# Editing a nanobody against a wheat NB-ARC domain-containing protein

The target is an NB-ARC domain-containing protein from wheat (Triticum), or possibly one domain of it: MGLLFVPICNHLSSSLTLLGFSGNQEMERFTKEQEDALHLLVYLQKLKFIDFSKLQSFPAGLQKLTNLKELSVYSCPVVRSLPEDGLPKSLQELNVKYCGNSELKQQCEGLVGIIPNIRL

The starting binder is a 125-residue nanobody: QVQLQESGGGLVQPGGSLRLSCAASGFTSSSPVMGWFRQAPGKEREFVAASSSYEGSINYADSVKGRFTISTDNAKNTVYLQMNSLNSGDTAVYYCAADNAAFGDASFPELYDYWGQGTQVTVSS

Predicted complex (target, then binder):
Amino acid sequence: MGLLFVPICNHLSSSLTLLGFSGNQEMERFTKEQEDALHLLVYLQKLKFIDFSKLQSFPAGLQKLTNLKELSVYSCPVVRSLPEDGLPKSLQELNVKYCGNSELKQQCEGLVGIIPNIRL
Amino acid sequence: QVQLQESGGGLVQPGGSLRLSCAASGFTSSSPVMGWFRQAPGKEREFVAASSSYEGSINYADSVKGRFTISTDNAKNTVYLQMNSLNSGDTAVYYCAADNAAFGDASFPELYDYWGQGTQVTVSS
Repeated sequence: MGLLFVPICNHLSSSLTLLGFSGNQEMERFTKEQEDALHLLVYLQKLKFIDFSKLQSFPAGLQKLTNLKELSVYSCPVVRSLPEDGLPKSLQELNVKYCGNSELKQQCEGLVGIIPNIRL
Repeated sequence: QVQLQESGGGLVQPGGSLRLSCAASGFTSSSPVMGWFRQAPGKEREFVAASSSYEGSINYADSVKGRFTISTDNAKNTVYLQMNSLNSGDTAVYYCAADNAAFGDASFPELYDYWGQGTQVTVSS
């Protein structure tokens, strides 16, 4: 649920290490407010977006999540590219299975050897 | 480390009832999402029911609505599945699943990082 994203981030920011969202059929992009709220999650280690049928891009500023170990964007078929701002250096697993975009897959293949575990 | 243990499975006659339990340990969050999935022989694992403590929401698969009830005891970190009016289509291994903070459509197994070993439910003809 995209509408609950900001309140969840604000409410749980000091304690949250794992966060997942699933089954969003309307959201095409993250707003600046949503991105700013996500950046409050300074202890976050795992972040999941699952089955966002219209989502076109990763949220901006993911490199600011300096504890993030795992990023999953699973079954998000129209996400086309990795974030322009880059991914956090802490990242150990990237899962983009069932996203269906060959350009995204090629970009992720370019990260082999940089991110230890990439699931395409 | 998070561990999930199911119990309460068994053999039951059509129309009968069973109550499954899943005890969870090792969570660092006070607001887990917990759910039940099942897998019949030769079929894919399918969603049954889920409860999210943070959202206060409960979801059921269409095939079990009105017959199954999910409930939680947060003091014991335990989720239950009361299964009534059982039929042969309910025969499966039932798995408990959990995650620390998960929101939205709880029917996606990929949302859940933690899984139990499963408990067999068999509805005999």

All structures and binding effects described here come from computation, and none is an experimental measurement. Residues are numbered sequentially along each chain, without an antibody numbering scheme.

## The site

The nanobody's CDR3 loop lies along a target strand, where binder Ala101, Phe103 and Asp105 form backbone hydrogen bonds with target Gly20 and Ser22. Nearby, the target offers hydrophobic side chains (Ile8, Leu16, Leu19, Phe21 and Ile50), charged ones (Lys46, Lys48 and Asp51) and the ring of Tyr74. The binder's CDR2 reaches a target helix through Tyr54.

Each design is built from and compared with the working design, the best one so far. Edits always refer to the binder.

## F103M/D113P

With F103M/D113P, the design ranks far worse than the starting nanobody. Binder Phe103 normally rests against target Ile8, Leu19 and Phe21, while binder Asp113 forms salt bridges with target Lys46 and Lys48. The variant has no reliable modelled position. Losing the aromatic ring, the negative charge or both could be responsible.

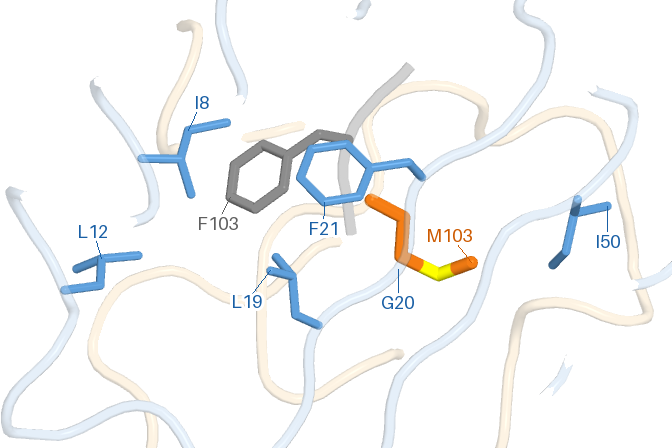
F103M is overlaid on the earlier pose near target Ile8, Leu19 and Phe21, with the old side chain gray, the new one orange and the target blue. Dashes in these pictures mark polar contacts in a single prediction; only those that persist from model to model count as bonds in the text.

## Y54R/D99E/D105T/E110D

The combination Y54R/D99E/D105T/E110D is predicted to impair binding. In the working design, binder Tyr54 touches target Ile8, binder Asp99 grazes target Lys48, and binder Asp105 and Glu110 hydrogen-bond to target Ser22 and Tyr74, respectively. A shorter acid at position 110 might fall short of that tyrosine, but without a trustworthy pose the cause stays open.

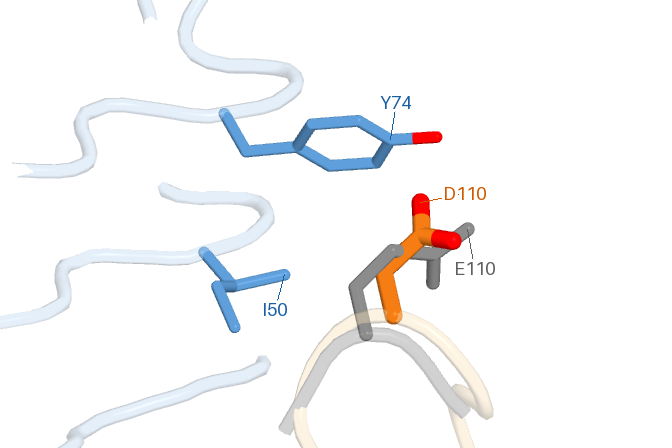
E110D is overlaid on the earlier pose beside target Ile50 and Tyr74.

## A106V

A106V ranks about level with the working design and is not kept. Alanine and valine both merely brush target Ser22, so the extra bulk seems to find little use. A new contact between binder Asp113 and target Leu18 brings no evident benefit.

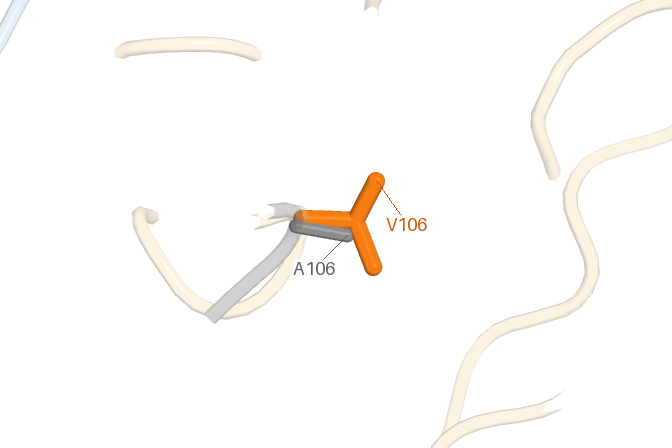
A106V is shown with no target residue near enough to draw.

## S31R/D99W/F103E/Y108Y

S31R/D99W/F103E/F108Y outperforms the starting nanobody in silico by a wide margin and becomes the working design.

Where binder Asp99 only grazed target Lys48, tryptophan spreads across target Leu18, Leu19, Lys46 and Lys48. Its broad ring suits both leucines and the hydrocarbon stems of lysines. Binder Glu103 gives up phenylalanine's contacts with target Ile8 and Leu19 but keeps the strand pairing. It also reaches the start of the target chain, hydrogen-bonding to the backbone of Gly2 and Leu3, whose amide groups are natural partners for a carboxylate.

Binder Tyr108 stays against target Ile50 and Asp51, adds a hydrogen bond to Asp51, and touches target Ser22 and Gly23. Binder position 31 makes no lasting contact before or after. Elsewhere, binder Tyr54 meets target Leu3, and binder Asn100 and Ala101 engage target Leu18. This comparison alone cannot divide the credit among the edits.

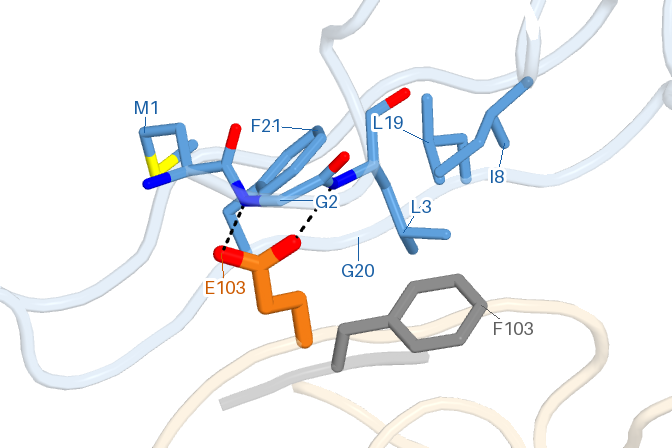
F103E is shown with target Met1, Gly2, Leu3 and Phe21.

## W99D/Y108H/E110L/L111Y

The design carrying W99D/Y108H/E110L/L111Y ranks far worse and cannot be placed on the target with confidence. It removes the broad ring of binder Trp99 and the side chains that hydrogen-bond to target Asp51 and Tyr74. It also puts a larger residue where binder Leu111 fits against target Gly20 and Ile50. Any of these changes could hurt.

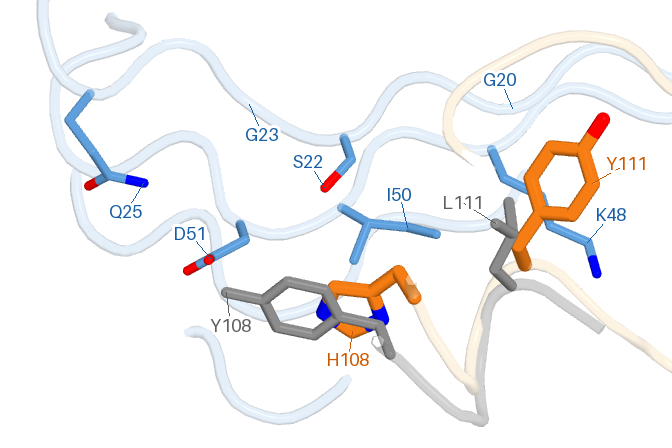
Y108H and L111Y are shown near target Gly20, Lys48, Ile50 and Asp51.

## N100H/Y108I

N100H/Y108I is predicted to impair binding severely. Binder Asn100 had touched target Leu18, and binder Tyr108 had bonded to target Asp51. Isoleucine has neither a flat ring nor a hydroxyl, which may matter, though the new pose is uncertain and the histidine may share the blame.

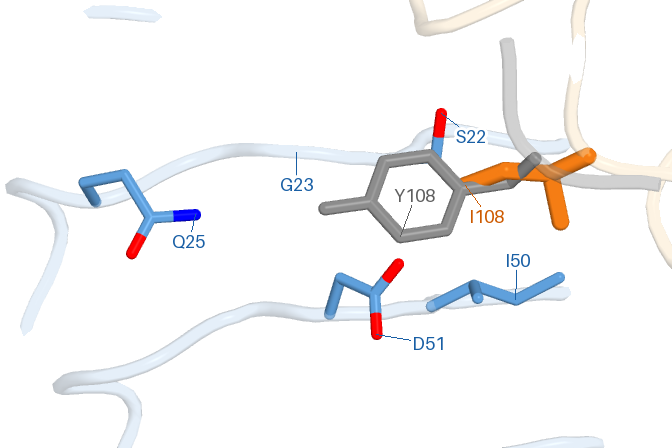
Y108I is shown beside target Ser22, Gly23, Ile50 and Asp51.

## D105N/Y114A

In silico, D105N/Y114A underperforms the working design by a long way. Binder Asp105 holds target Ser22 through backbone hydrogen bonds, which asparagine could in principle retain. Binder Tyr114 leans on target Leu18, and alanine would probably lose that contact. No dependable structure emerges to check either idea.

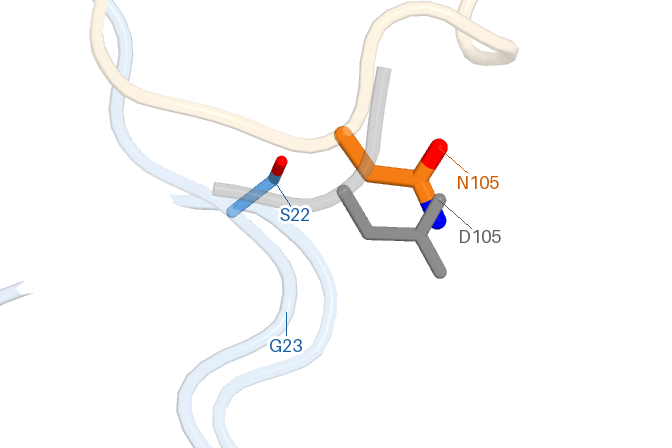
D105N is shown next to target Ser22 and Gly23.

## A101V

A101V is predicted to improve binding and joins the working design. The binder's alanine contributed backbone hydrogen bonds to target Leu18 and Gly20. Valine keeps only the Gly20 bond, but its side chain nestles against target Leu16 and Leu19. Covering these leucines is the likely benefit, and binder Glu110 also picks up a contact with target Ile50.

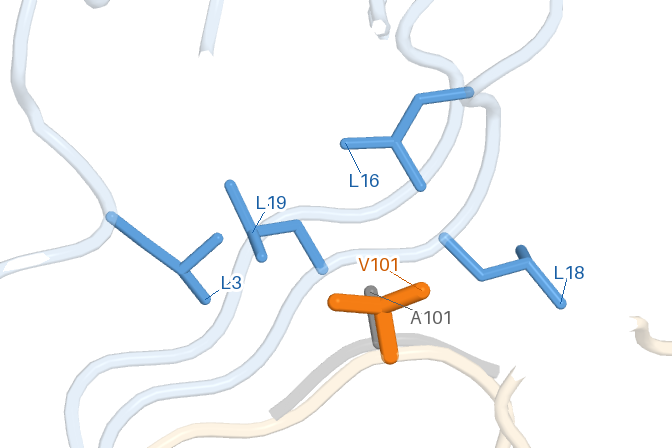
A101V is shown among target Leu3, Leu16, Leu18 and Leu19.

## W99Y/V101L/D105E/Y108D

Together, W99Y/V101L/D105E/Y108D rank far worse. Binder Leu101 extends to target Leu3 and Leu12, and binder Glu105 adds contact with target Ser22 and Gly23. However, binder Tyr99 retains only target Leu18 from tryptophan's footprint, and binder Asp108 hardly reaches the surface, losing the bond to target Asp51, whose charge may repel it. Binder Glu110 also loses its hydrogen bond to target Tyr74. The losses appear to outweigh the gains.

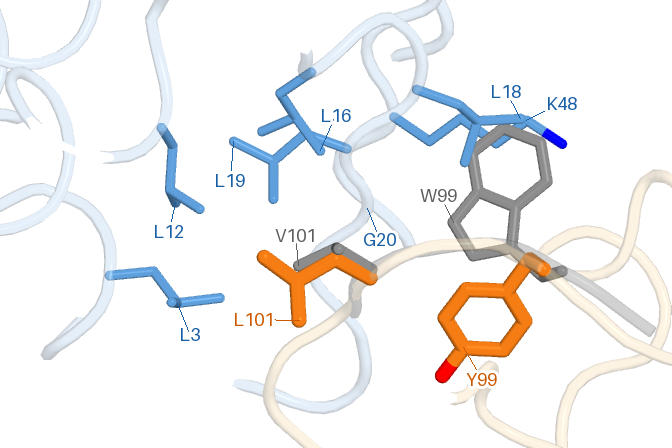
V101L and W99Y are shown with target Leu12, Leu16, Leu18, Leu19 and Lys48.

## Y108N

On its own, Y108N is predicted to impair binding greatly, leaving no convincing pose. Asparagine can form hydrogen bonds, but it is probably too small to cover target Ser22, Gly23 and Ile50 while reaching Asp51 as the binder's tyrosine does.

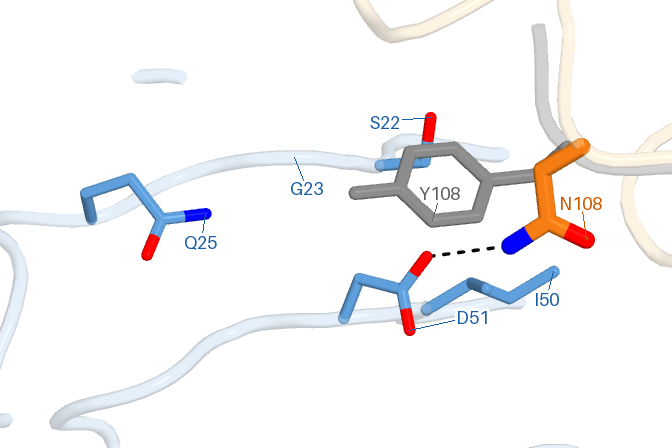
Y108N is shown near target Ser22, Gly23, Ile50 and Asp51.

## W99D/A102L/E103F/D105S

W99D/A102L/E103F/D105S heavily underperforms in silico. Back as aspartate, binder position 99 only skims target Leu18 and Lys48. Binder Phe103 regains target Leu19 but loses the hydrogen bonds to target Met1, Gly2 and Leu3. Neither binder Phe103 nor Ser105 pairs backbone to backbone with target Ser22, and binder Glu110 loses its contact with target Ile50 and its bond to Tyr74. Binder position 102 remains marginal. The damage looks widely distributed.

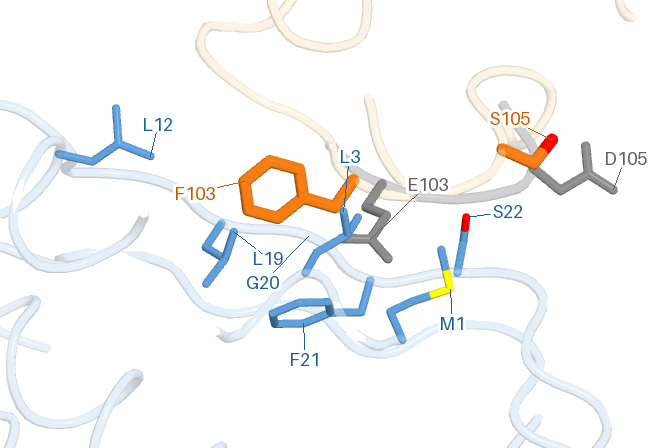
E103F and D105S are shown with target Met1, Leu3, Leu19, Phe21 and Ser22.

## N100M

N100M leaves the ranking essentially unchanged, so asparagine stays. Methionine touches target Leu16 as well as Leu18, and binder Val101 gains a backbone bond to target Leu18, while binder Glu110 slips off target Ile50. Added contact evidently does not guarantee a better prediction.

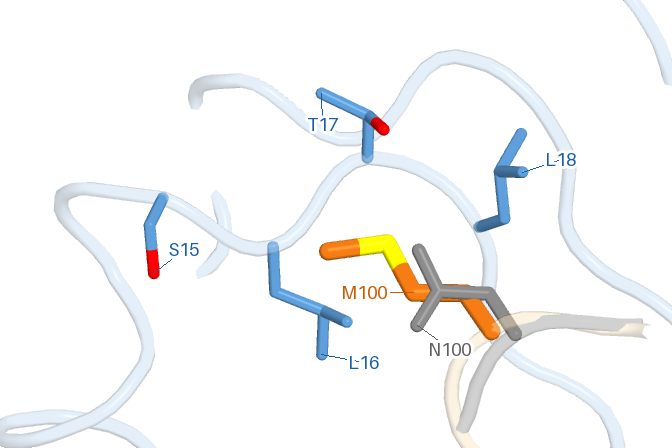
N100M is shown beside target Leu16, Thr17 and Leu18.

## Y54R/Y114F

The pair Y54R/Y114F ranks far worse, with no reliable placement on the target. Binder Tyr54 had rested on target Leu3, and binder Tyr114 on target Leu18. Phenylalanine preserves a ring, whereas arginine brings charge to a hydrophobic patch. That makes arginine the likelier culprit, though neither design containing it tests it alone.

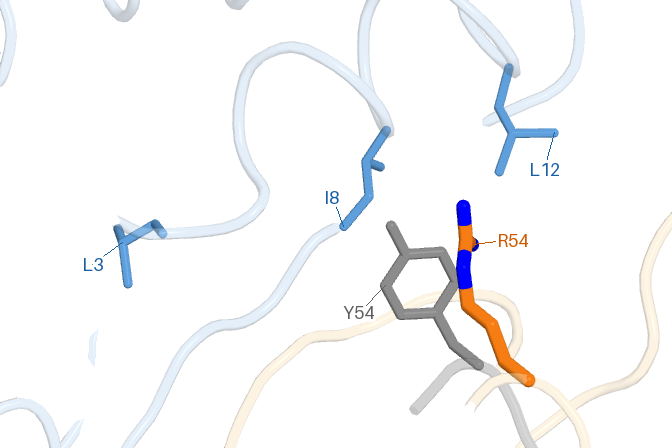
Y54R is shown with target Leu3, Ile8 and Leu12.

## Y108F

Y108F is predicted to impair binding sharply. The edit removes only a hydroxyl, yet no credible pose remains, which suggests that the hydrogen bond to target Asp51 matters. The starting nanobody does adopt a pose with phenylalanine here, so dependence on the hydroxyl may vary with the surrounding sequence.

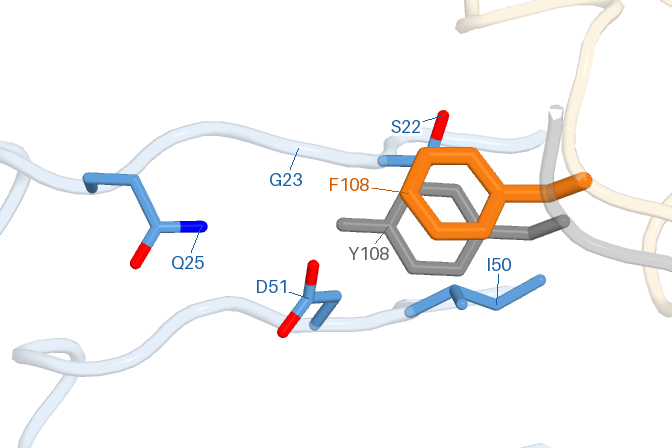
Y108F is shown next to target Ser22, Gly23, Ile50 and Asp51.

## Y54W/A106V

Y54W/A106V ranks better, and both edits are kept. Binder Tyr54 touched target Leu3, while the larger tryptophan spans target Leu3, Ile8 and Leu12. Binder Val106 still just brushes target Ser22, and binder Glu110 loses contact with target Ile50. Since A106V alone was neutral in an earlier background, the tryptophan's hydrophobic coverage probably explains the gain.

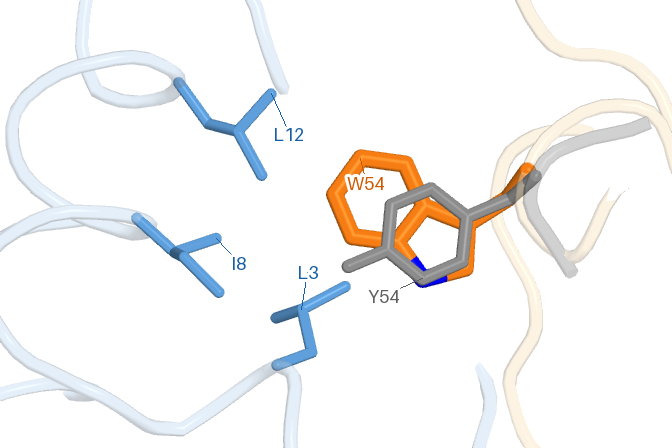
Y54W is shown with target Leu3, Ile8 and Leu12.

## S31R/Y54W/D99W/A101V/F103E/A106V/F108Y

These accumulated edits give the best design overall, which ranks far better than the start and has a confidently predicted interface.

Its sequence is: QVQLQESGGGLVQPGGSLRLSCAASGFTSSRPVMGWFRQAPGKEREFVAASSSWEGSINYADSVKGRFTISTDNAKNTVYLQMNSLNSGDTAVYYCAAWNVAEGDVSYPELYDYWGQGTQVTVSS

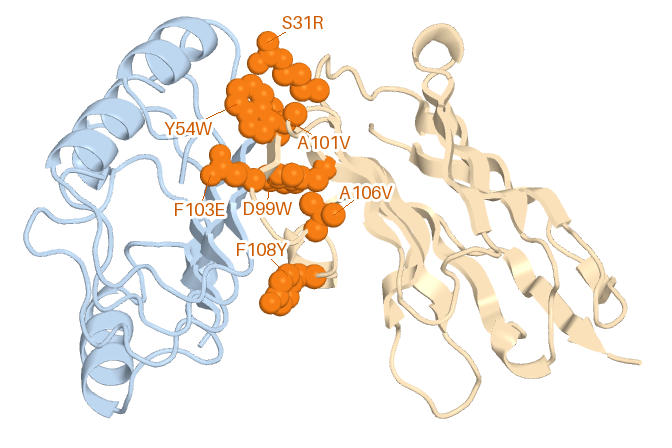
The whole complex is shown with the target pale blue, the binder pale orange and side chains that differ from the start as orange spheres.

## What this target wants from a binder

The predictions favor a CDR3 that pairs its backbone with target Gly20 and Ser22 through positions 101, 103 and 105. Around that pairing, they favor hydrophobic cover: valine at 101 against target Leu16 and Leu19, tryptophan at 54 over target Leu3, Ile8 and Leu12, and tryptophan at 99 across target Leu18, Leu19 and the neighboring lysines.

The favored polar partners are tyrosine at 108 for target Asp51 and glutamate at 103 for the backbone at the start of the target chain, which could look different in a longer protein. Single edits support binder Tyr108 and Val101, while support for Trp99 and Glu103 comes only from combinations. The best design also retains Glu110 by target Tyr74, Leu111 on target Ile50, Asp113 at target Lys46 and Lys48, and Tyr114 on target Leu18.

The predictions argue against replacing binder Tyr108, even with phenylalanine. More tentatively, they disfavor arginine at 54, smaller residues at 99 or 114, and proline at 113. Extra hydrophobic bulk at 100 or 106 alone brings no clear predicted gain.